Side-chain swaps in a minibinder against a YjgF-family protein

The target is a putative translation initiation inhibitor of the YjgF family from Cryptosporangium arvum: MNIQRTAINPSTWSAELGFHQGELVSGHTRTLYVSGQTATSADGKPQHDDDMAAQLALSLDNLAAVLDRAGMTFANLVRLNVYTTDVDLLFAHYGMIPARLGTATTTTMLGVTRLAIPSLLVELEGTAVS

The starting binder has 66 residues: SDEEIEEIAIEILEEHGFDEDDYYDLVVAKNKVWIGFKRPIGSKKAEIKESFKERGLKVVIFEYQR

Predicted starting complex, target first:
Amino acid sequence: MNIQRTAINPSTWSAELGFHQGELVSGHTRTLYVSGQTATSADGKPQHDDDMAAQLALSLDNLAAVLDRAGMTFANLVRLNVYTTDVDLLFAHYGMIPARLGTATTTTMLGVTRLAIPSLLVELEGTAVS
Amino acid sequence: SDEEIEEIAIEILEEHGFDEDDYYDLVVAKNKVWIGFKRPIGSKKAEIKESFKERGLKVVIFEYQR
């Protein structure tokens, strides 16, 4: 199998922030849709109240766990959606995302009024291919 | 190495009067240094960017806005 991933960047500004404006994917045979991951423990309880860094770290861990169960890693991630109740605070911790992903994705970040569980500050939704 | 780049980044911040209490995050990733300051830093943002450029390094600076 021969997966091809081609970054599509009509402009250069997104590369400075570590993401692609678009990405064309072909030759893959599996697509994994990952539901929003948050700072929740294995029994579904919210963790790290008022702590954006710890919540982002656990959300990334939970995303990694779903990828791992599918036989994938962050290298397979082609799409990341980031939802947060505090965009400025999330951006102050933004470097954690490229550090953990290790490669660029197509990314959207949106501020929202609240997440489904009120104490949660960040939610990560992804799509991966192999 | 990323460790050497991180050490240089910390040195640059110290030269401008900042230490680890001033930022939430300092990360080397994707051939860049990512810094999240706990508050706006005014004209120091441009000065820090120039210091990184003088060392041949790229930086992305975010500031928590109050």

The site comprises target residues A15 to G18, D86, a largely helical stretch from D88 to A99, and loop residues G102 to A104. The binder meets it with three strands and nearby loops. All structures and binding effects here are computed, not measured. Each design is made from and compared with the baseline, the best sequence up to that point.

The first design makes the swap W34→F on the binder's second strand, where tryptophan packs against target L17, Y94, G95 and P98. Predicted affinity is about level, and W34 stays. Phenylalanine keeps all of these contacts except L17, which binder F62 picks up. A smaller aromatic ring appears sufficient here.

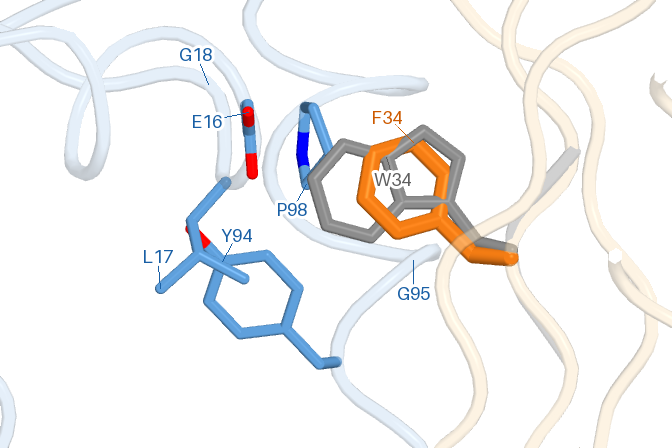
W34→F beside target L17, Y94, G95 and P98, with the old side chain gray, the new one orange and target residues blue. Dashes in these pictures mark polar contacts in a single prediction; the discussion ignores those that don't recur across predictions.

F62→K replaces a third-strand ring that rests on target F91 and Y94. The swap is predicted to weaken binding and is dropped. The variant has no reliable placement on the target, so its contacts are unknown. A flexible, charged chain is probably a poor partner for two aromatic residues.

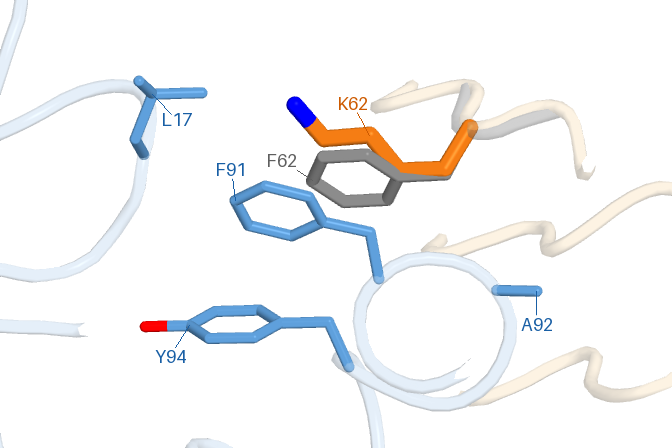
F62→K with target L17, F91, A92 and Y94.

D25→L changes a first-strand aspartate that only grazes target A92, H93, G95 and M96. Modeling suggests that the swap greatly loosens binding relative to the baseline, and it is discarded. No convincing complex emerges. Such faint contacts do not explain the loss, although leucine may be too bulky or too nonpolar for this spot.

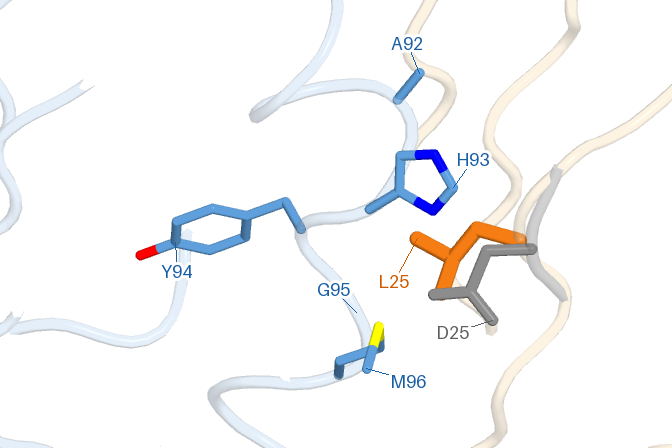
D25→L laid onto the baseline pose, near target A92, H93, G95 and M96.

Y24→Q + V60→A + F62→W alters three strand positions. In the baseline, Y24 packs on target L89, A92 and H93, V60 brushes target E16 and L17, and F62 lies on target F91 and Y94. Computed affinity falls sharply, and none of the swaps is kept. The binding geometry is uncertain. Disturbing two aromatic contacts at once could be responsible, but the effects cannot be separated.

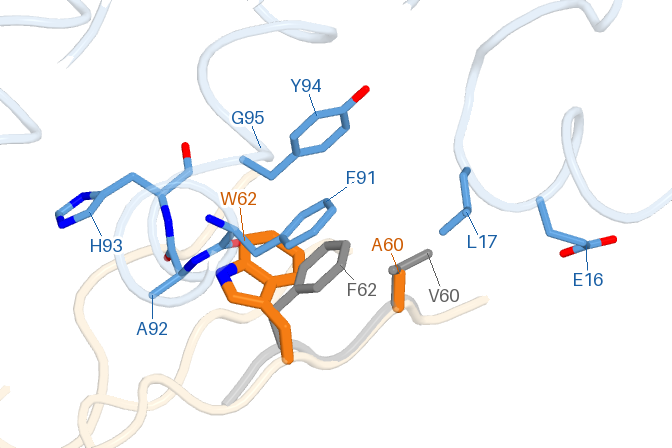
F62→W and V60→A laid onto the baseline pose, with target E16, L17, F91 and Y94.

D25→S + Y64→K + Q65→E combines the lightly contacting D25 with two loop positions. Y64 hydrogen-bonds to target D86 and packs on target D88 and L89, while Q65 rests against D88. The combination is expected to weaken binding severely and is set aside. It yields no dependable pose. Glutamate may be repelled by D88 and lysine may cover L89 poorly, though neither can be singled out.

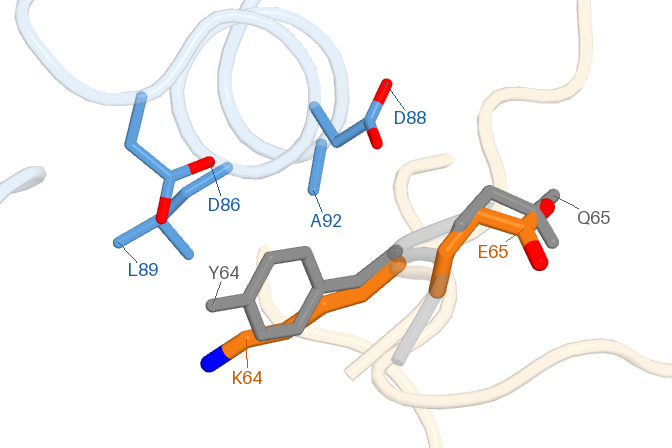
Y64→K and Q65→E laid onto the baseline pose, with target D86, D88, L89 and A92.

F62→P returns to the binder ring that contacts target F91 and Y94. The model indicates looser binding than the baseline, so F62 remains. The variant cannot be positioned with confidence. Proline offers little surface and lacks the backbone NH used in strand pairing. Like lysine, it also removes the aromatic ring, a plausible common cause.

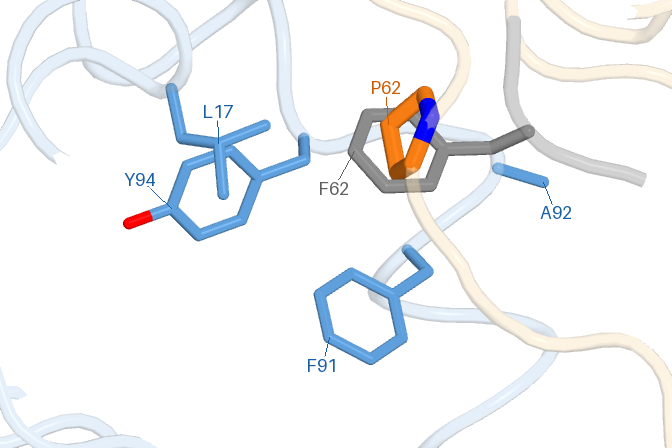
F62→P with target L17, F91, A92 and Y94.

K32→Q affects a second-strand lysine that hydrogen-bonds to the backbone of target A15 and E16 and packs against E16. Predicted affinity is essentially flat, and K32 is retained. Glutamine makes only glancing contact with E16, while binder F62 gains packing on target L17. The lysine's hydrogen bonds seem to contribute little, perhaps because water competes for them, or the new packing may compensate.

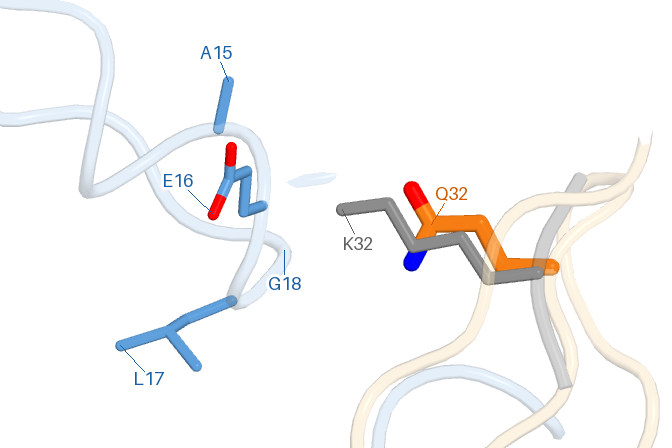
K32→Q beside target A15, E16, L17 and G18.

V27→I + S51→D + Q65→N spans three parts of the binder. V27, on the first strand, packs on target G95; S51, in the second helix, has no consistent target contact; and Q65 lies against target D88. Together the swaps are predicted to strengthen binding, and all three enter the baseline. I27 covers target M96 as well as G95, D51 stays clear of the target, and N65 scarcely reaches D88. Binder D25 gains a hydrogen bond to target H93, while binder A29 loses its packing on target P98. Isoleucine's extra carbon plausibly improves the nonpolar fit, but no design isolates it.

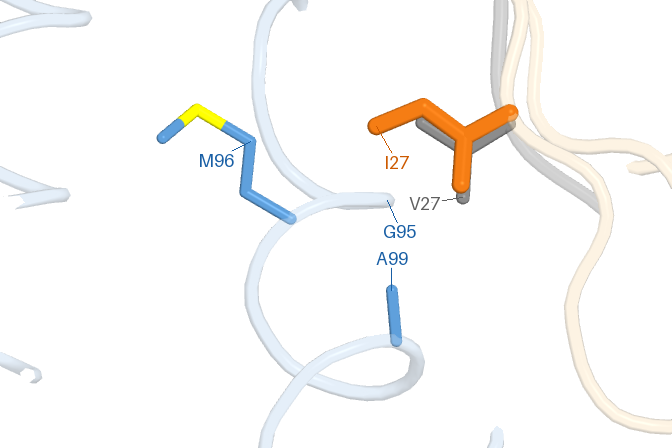
V27→I with target G95, M96 and A99.

W34→I replaces the binder ring that spans target L17, Y94, G95 and P98. The calculation points to much looser binding, and the swap is rejected. No trustworthy pose results. Since phenylalanine is tolerated, the position probably needs a broad, flat face to lie over G95 and P98, which branched isoleucine cannot supply.

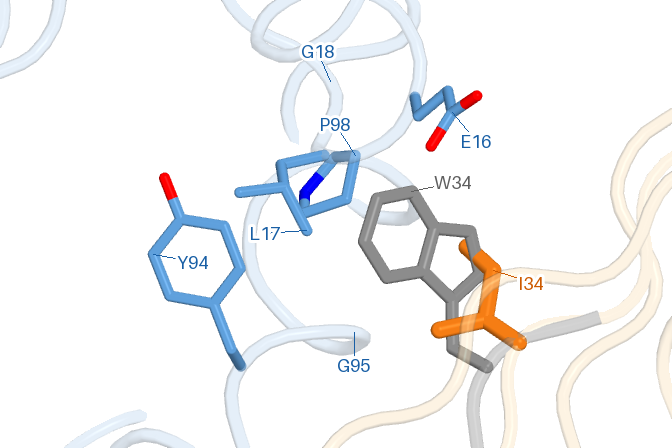
W34→I with target L17, Y94, G95 and P98.

D25→N removes the charge from an aspartate that now packs on and hydrogen-bonds to target H93. Computed affinity hardly moves, and D25 stays. Asparagine bonds instead to the backbone of target A92. Set against the leucine result, this suggests that hydrogen bonding from a side chain of this size matters more than negative charge.

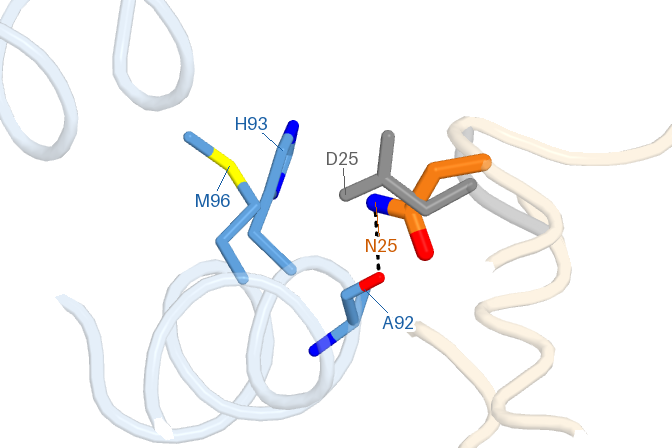
D25→N with target A92, H93 and M96.

Y64→L changes the loop tyrosine that hydrogen-bonds to target D86 and packs on D86, D88 and L89. The swap is predicted to strengthen binding and joins the baseline. Leucine gives up D86 but keeps its packing on D88 and L89. The hydrogen bond therefore seems dispensable, and a compact nonpolar chain may sit better against L89, although the contacts alone do not explain the gain.

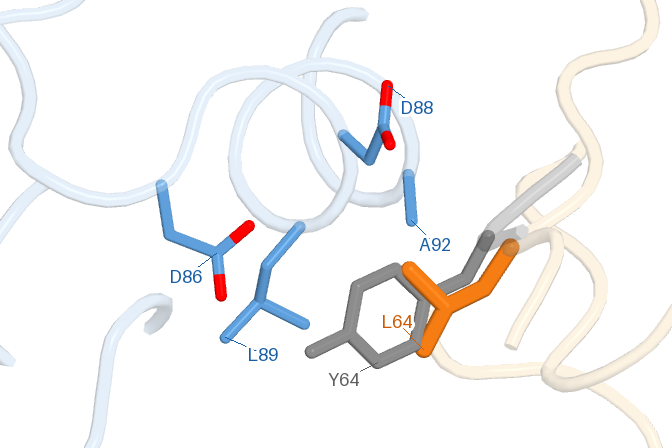
Y64→L with target D86, D88, L89 and A92.

Y24→G removes the first-strand side chain that covers target L89, A92 and H93. The modeled complex suggests far looser binding than the baseline, so Y24 is kept. Glycine only skims A92 and H93, and binder L64 also loses L89. A new backbone hydrogen bond between binder D25 and target A92 does not make up the difference. The ring likely supplies substantial packing and supports the neighboring leucine's contact.

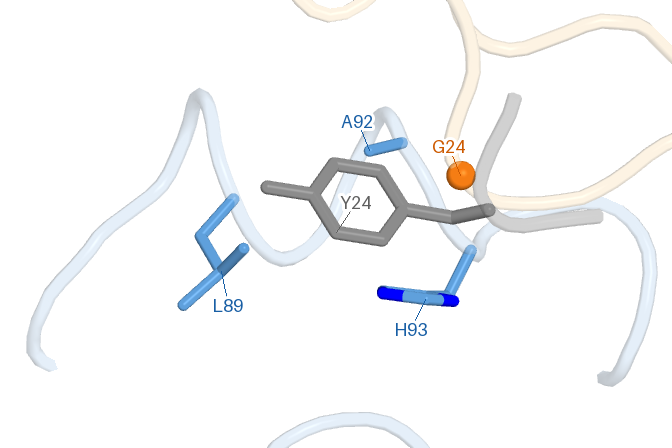
Y24→G with target L89, A92 and H93.

G36→V adds a side chain at a second-strand position that just reaches target A92. Predicted affinity drops steeply, and G36 remains. The complex has no well-defined arrangement. Glycine may be what lets the sheet approach the target helix closely, in which case valine would crowd the interface or neighboring binder residues.

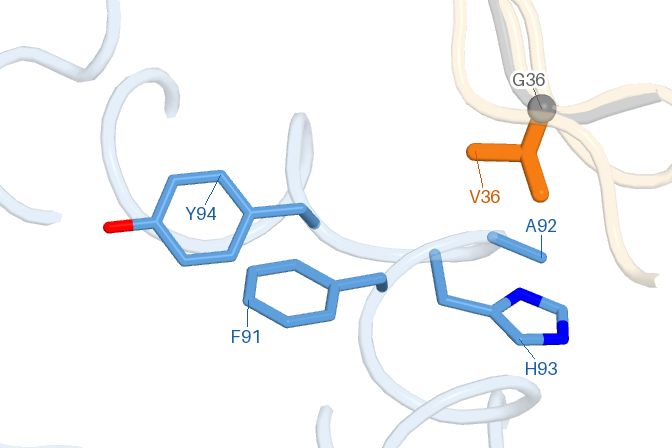
G36→V laid onto the baseline pose, with target F91, A92, H93 and Y94.

I27→L reshapes the binder side chain lying on target G95 and M96. The swap is expected to leave binding about unchanged, and I27 is retained. Leucine covers the same two residues, suggesting that nonpolar bulk counts for more here than the position of the branch.

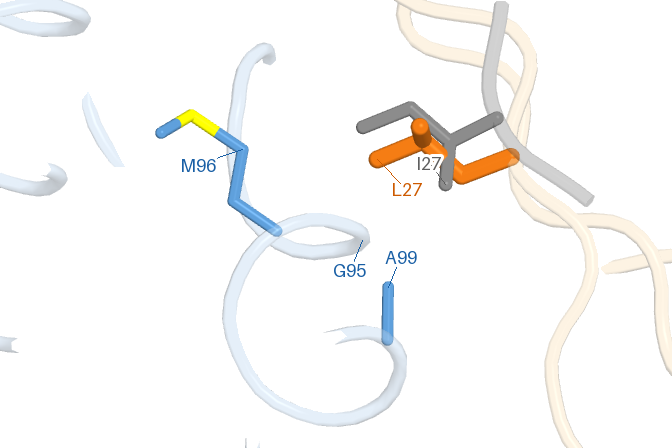
I27→L with target G95, M96 and A99.

D25→L + K30→R + K32→D replaces three charged residues. D25 bonds to and packs on target H93, the loop residue K30 rests on target G102 and bonds to its backbone, and K32 bonds to the backbone of target A15 and E16. Modeling indicates greatly loosened binding, and the design is dropped. No credible pose is found. D25→L alone gave a large predicted loss earlier and could suffice here. Aspartate at 32 may also repel E16, while arginine's effect is unknown.

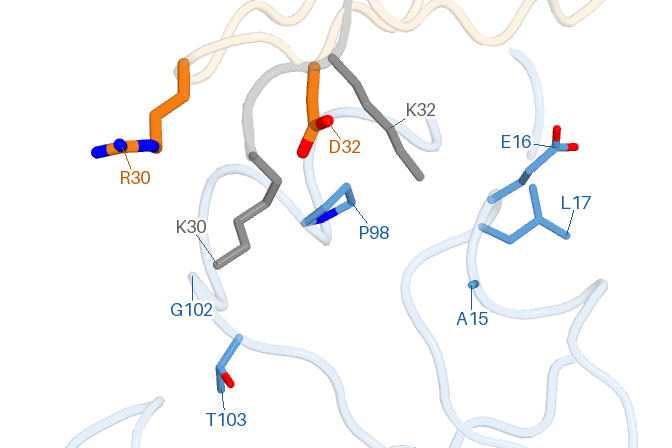
K32→D and K30→R laid onto the baseline pose, with target A15, E16, P98, G102 and T103.

K30→L changes only the loop lysine that contacts target G102 and its backbone. Computed affinity rises sharply, and the swap is carried into the baseline. Leucine loses the hydrogen bond but packs on target P98, G102 and T103. Binder A29 regains target P98 and binder W34 adds target G18, while binder K32 trades its bond to the target E16 backbone for packing on that residue. Leucine probably fills this corner without the cost of stripping water from a charged group.

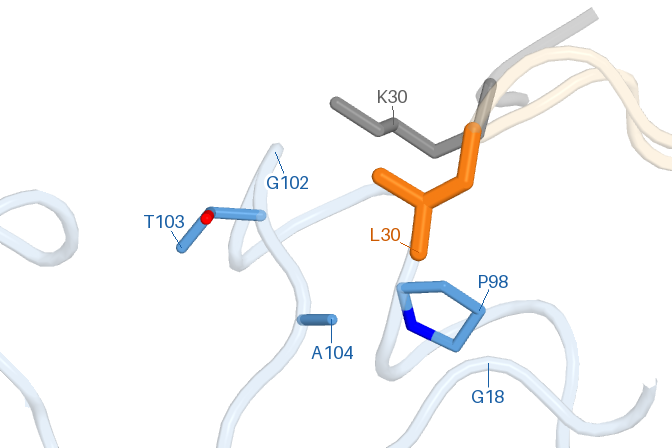
K30→L with target G18, P98, G102, T103 and A104.

Y24→D puts a short acidic side chain in place of the ring on target L89, A92 and H93. The swap is predicted to weaken binding greatly and is not kept. Aspartate retains only H93. As with glycine, the likely cause is lost coverage of nonpolar L89 and A92.

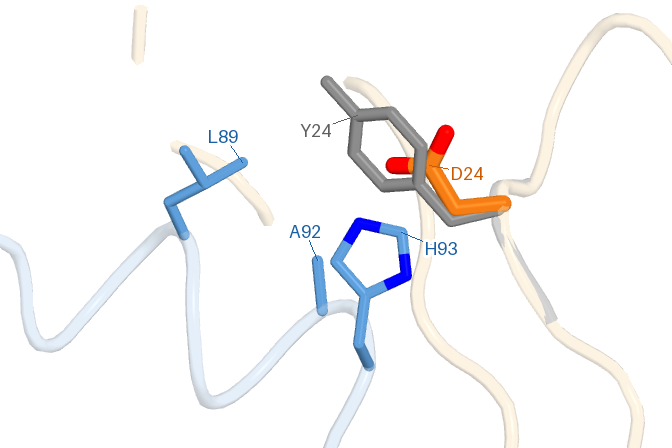
Y24→D with target L89, A92 and H93.

The best design overall carries V27→I + K30→L + S51→D + Y64→L + Q65→N. It is predicted to bind far better than the start, with a confidently modeled interface that includes a salt bridge from binder R66 to target D86. Its sequence is: SDEEIEEIAIEILEEHGFDEDDYYDLIVALNKVWIGFKRPIGSKKAEIKEDFKERGLKVVIFELNR

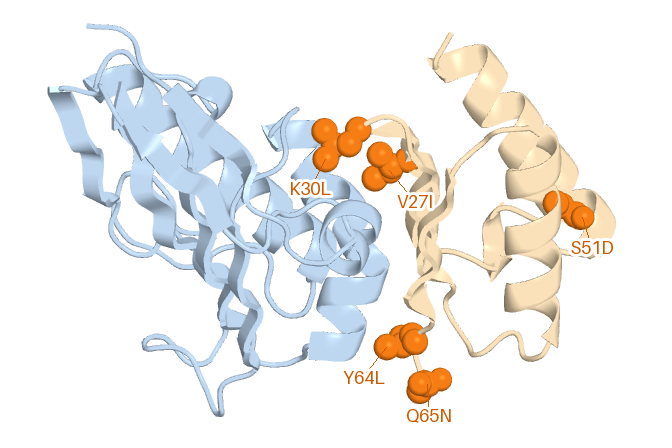
The whole final complex, with the target pale blue, the binder pale orange and side chains that differ from the start as orange spheres.

For this target, the predictions favor an aromatic core bordered by aliphatic side chains. The core is binder Y24 over target L89, A92 and H93, binder F62 against target F91 and Y94, and tryptophan or phenylalanine at binder position 34 over target Y94, G95 and P98. Around it, they favor leucine at 30 for target P98, G102 and T103, leucine at 64 for target D88 and L89, and isoleucine or leucine at 27 for target G95 and M96. Binder position 25 suits aspartate or asparagine, 36 is best left as glycine, and 32 accepts lysine or glutamine. The changes to avoid are replacing the core rings with nonaromatic residues, placing leucine at 25 and adding bulk at 36.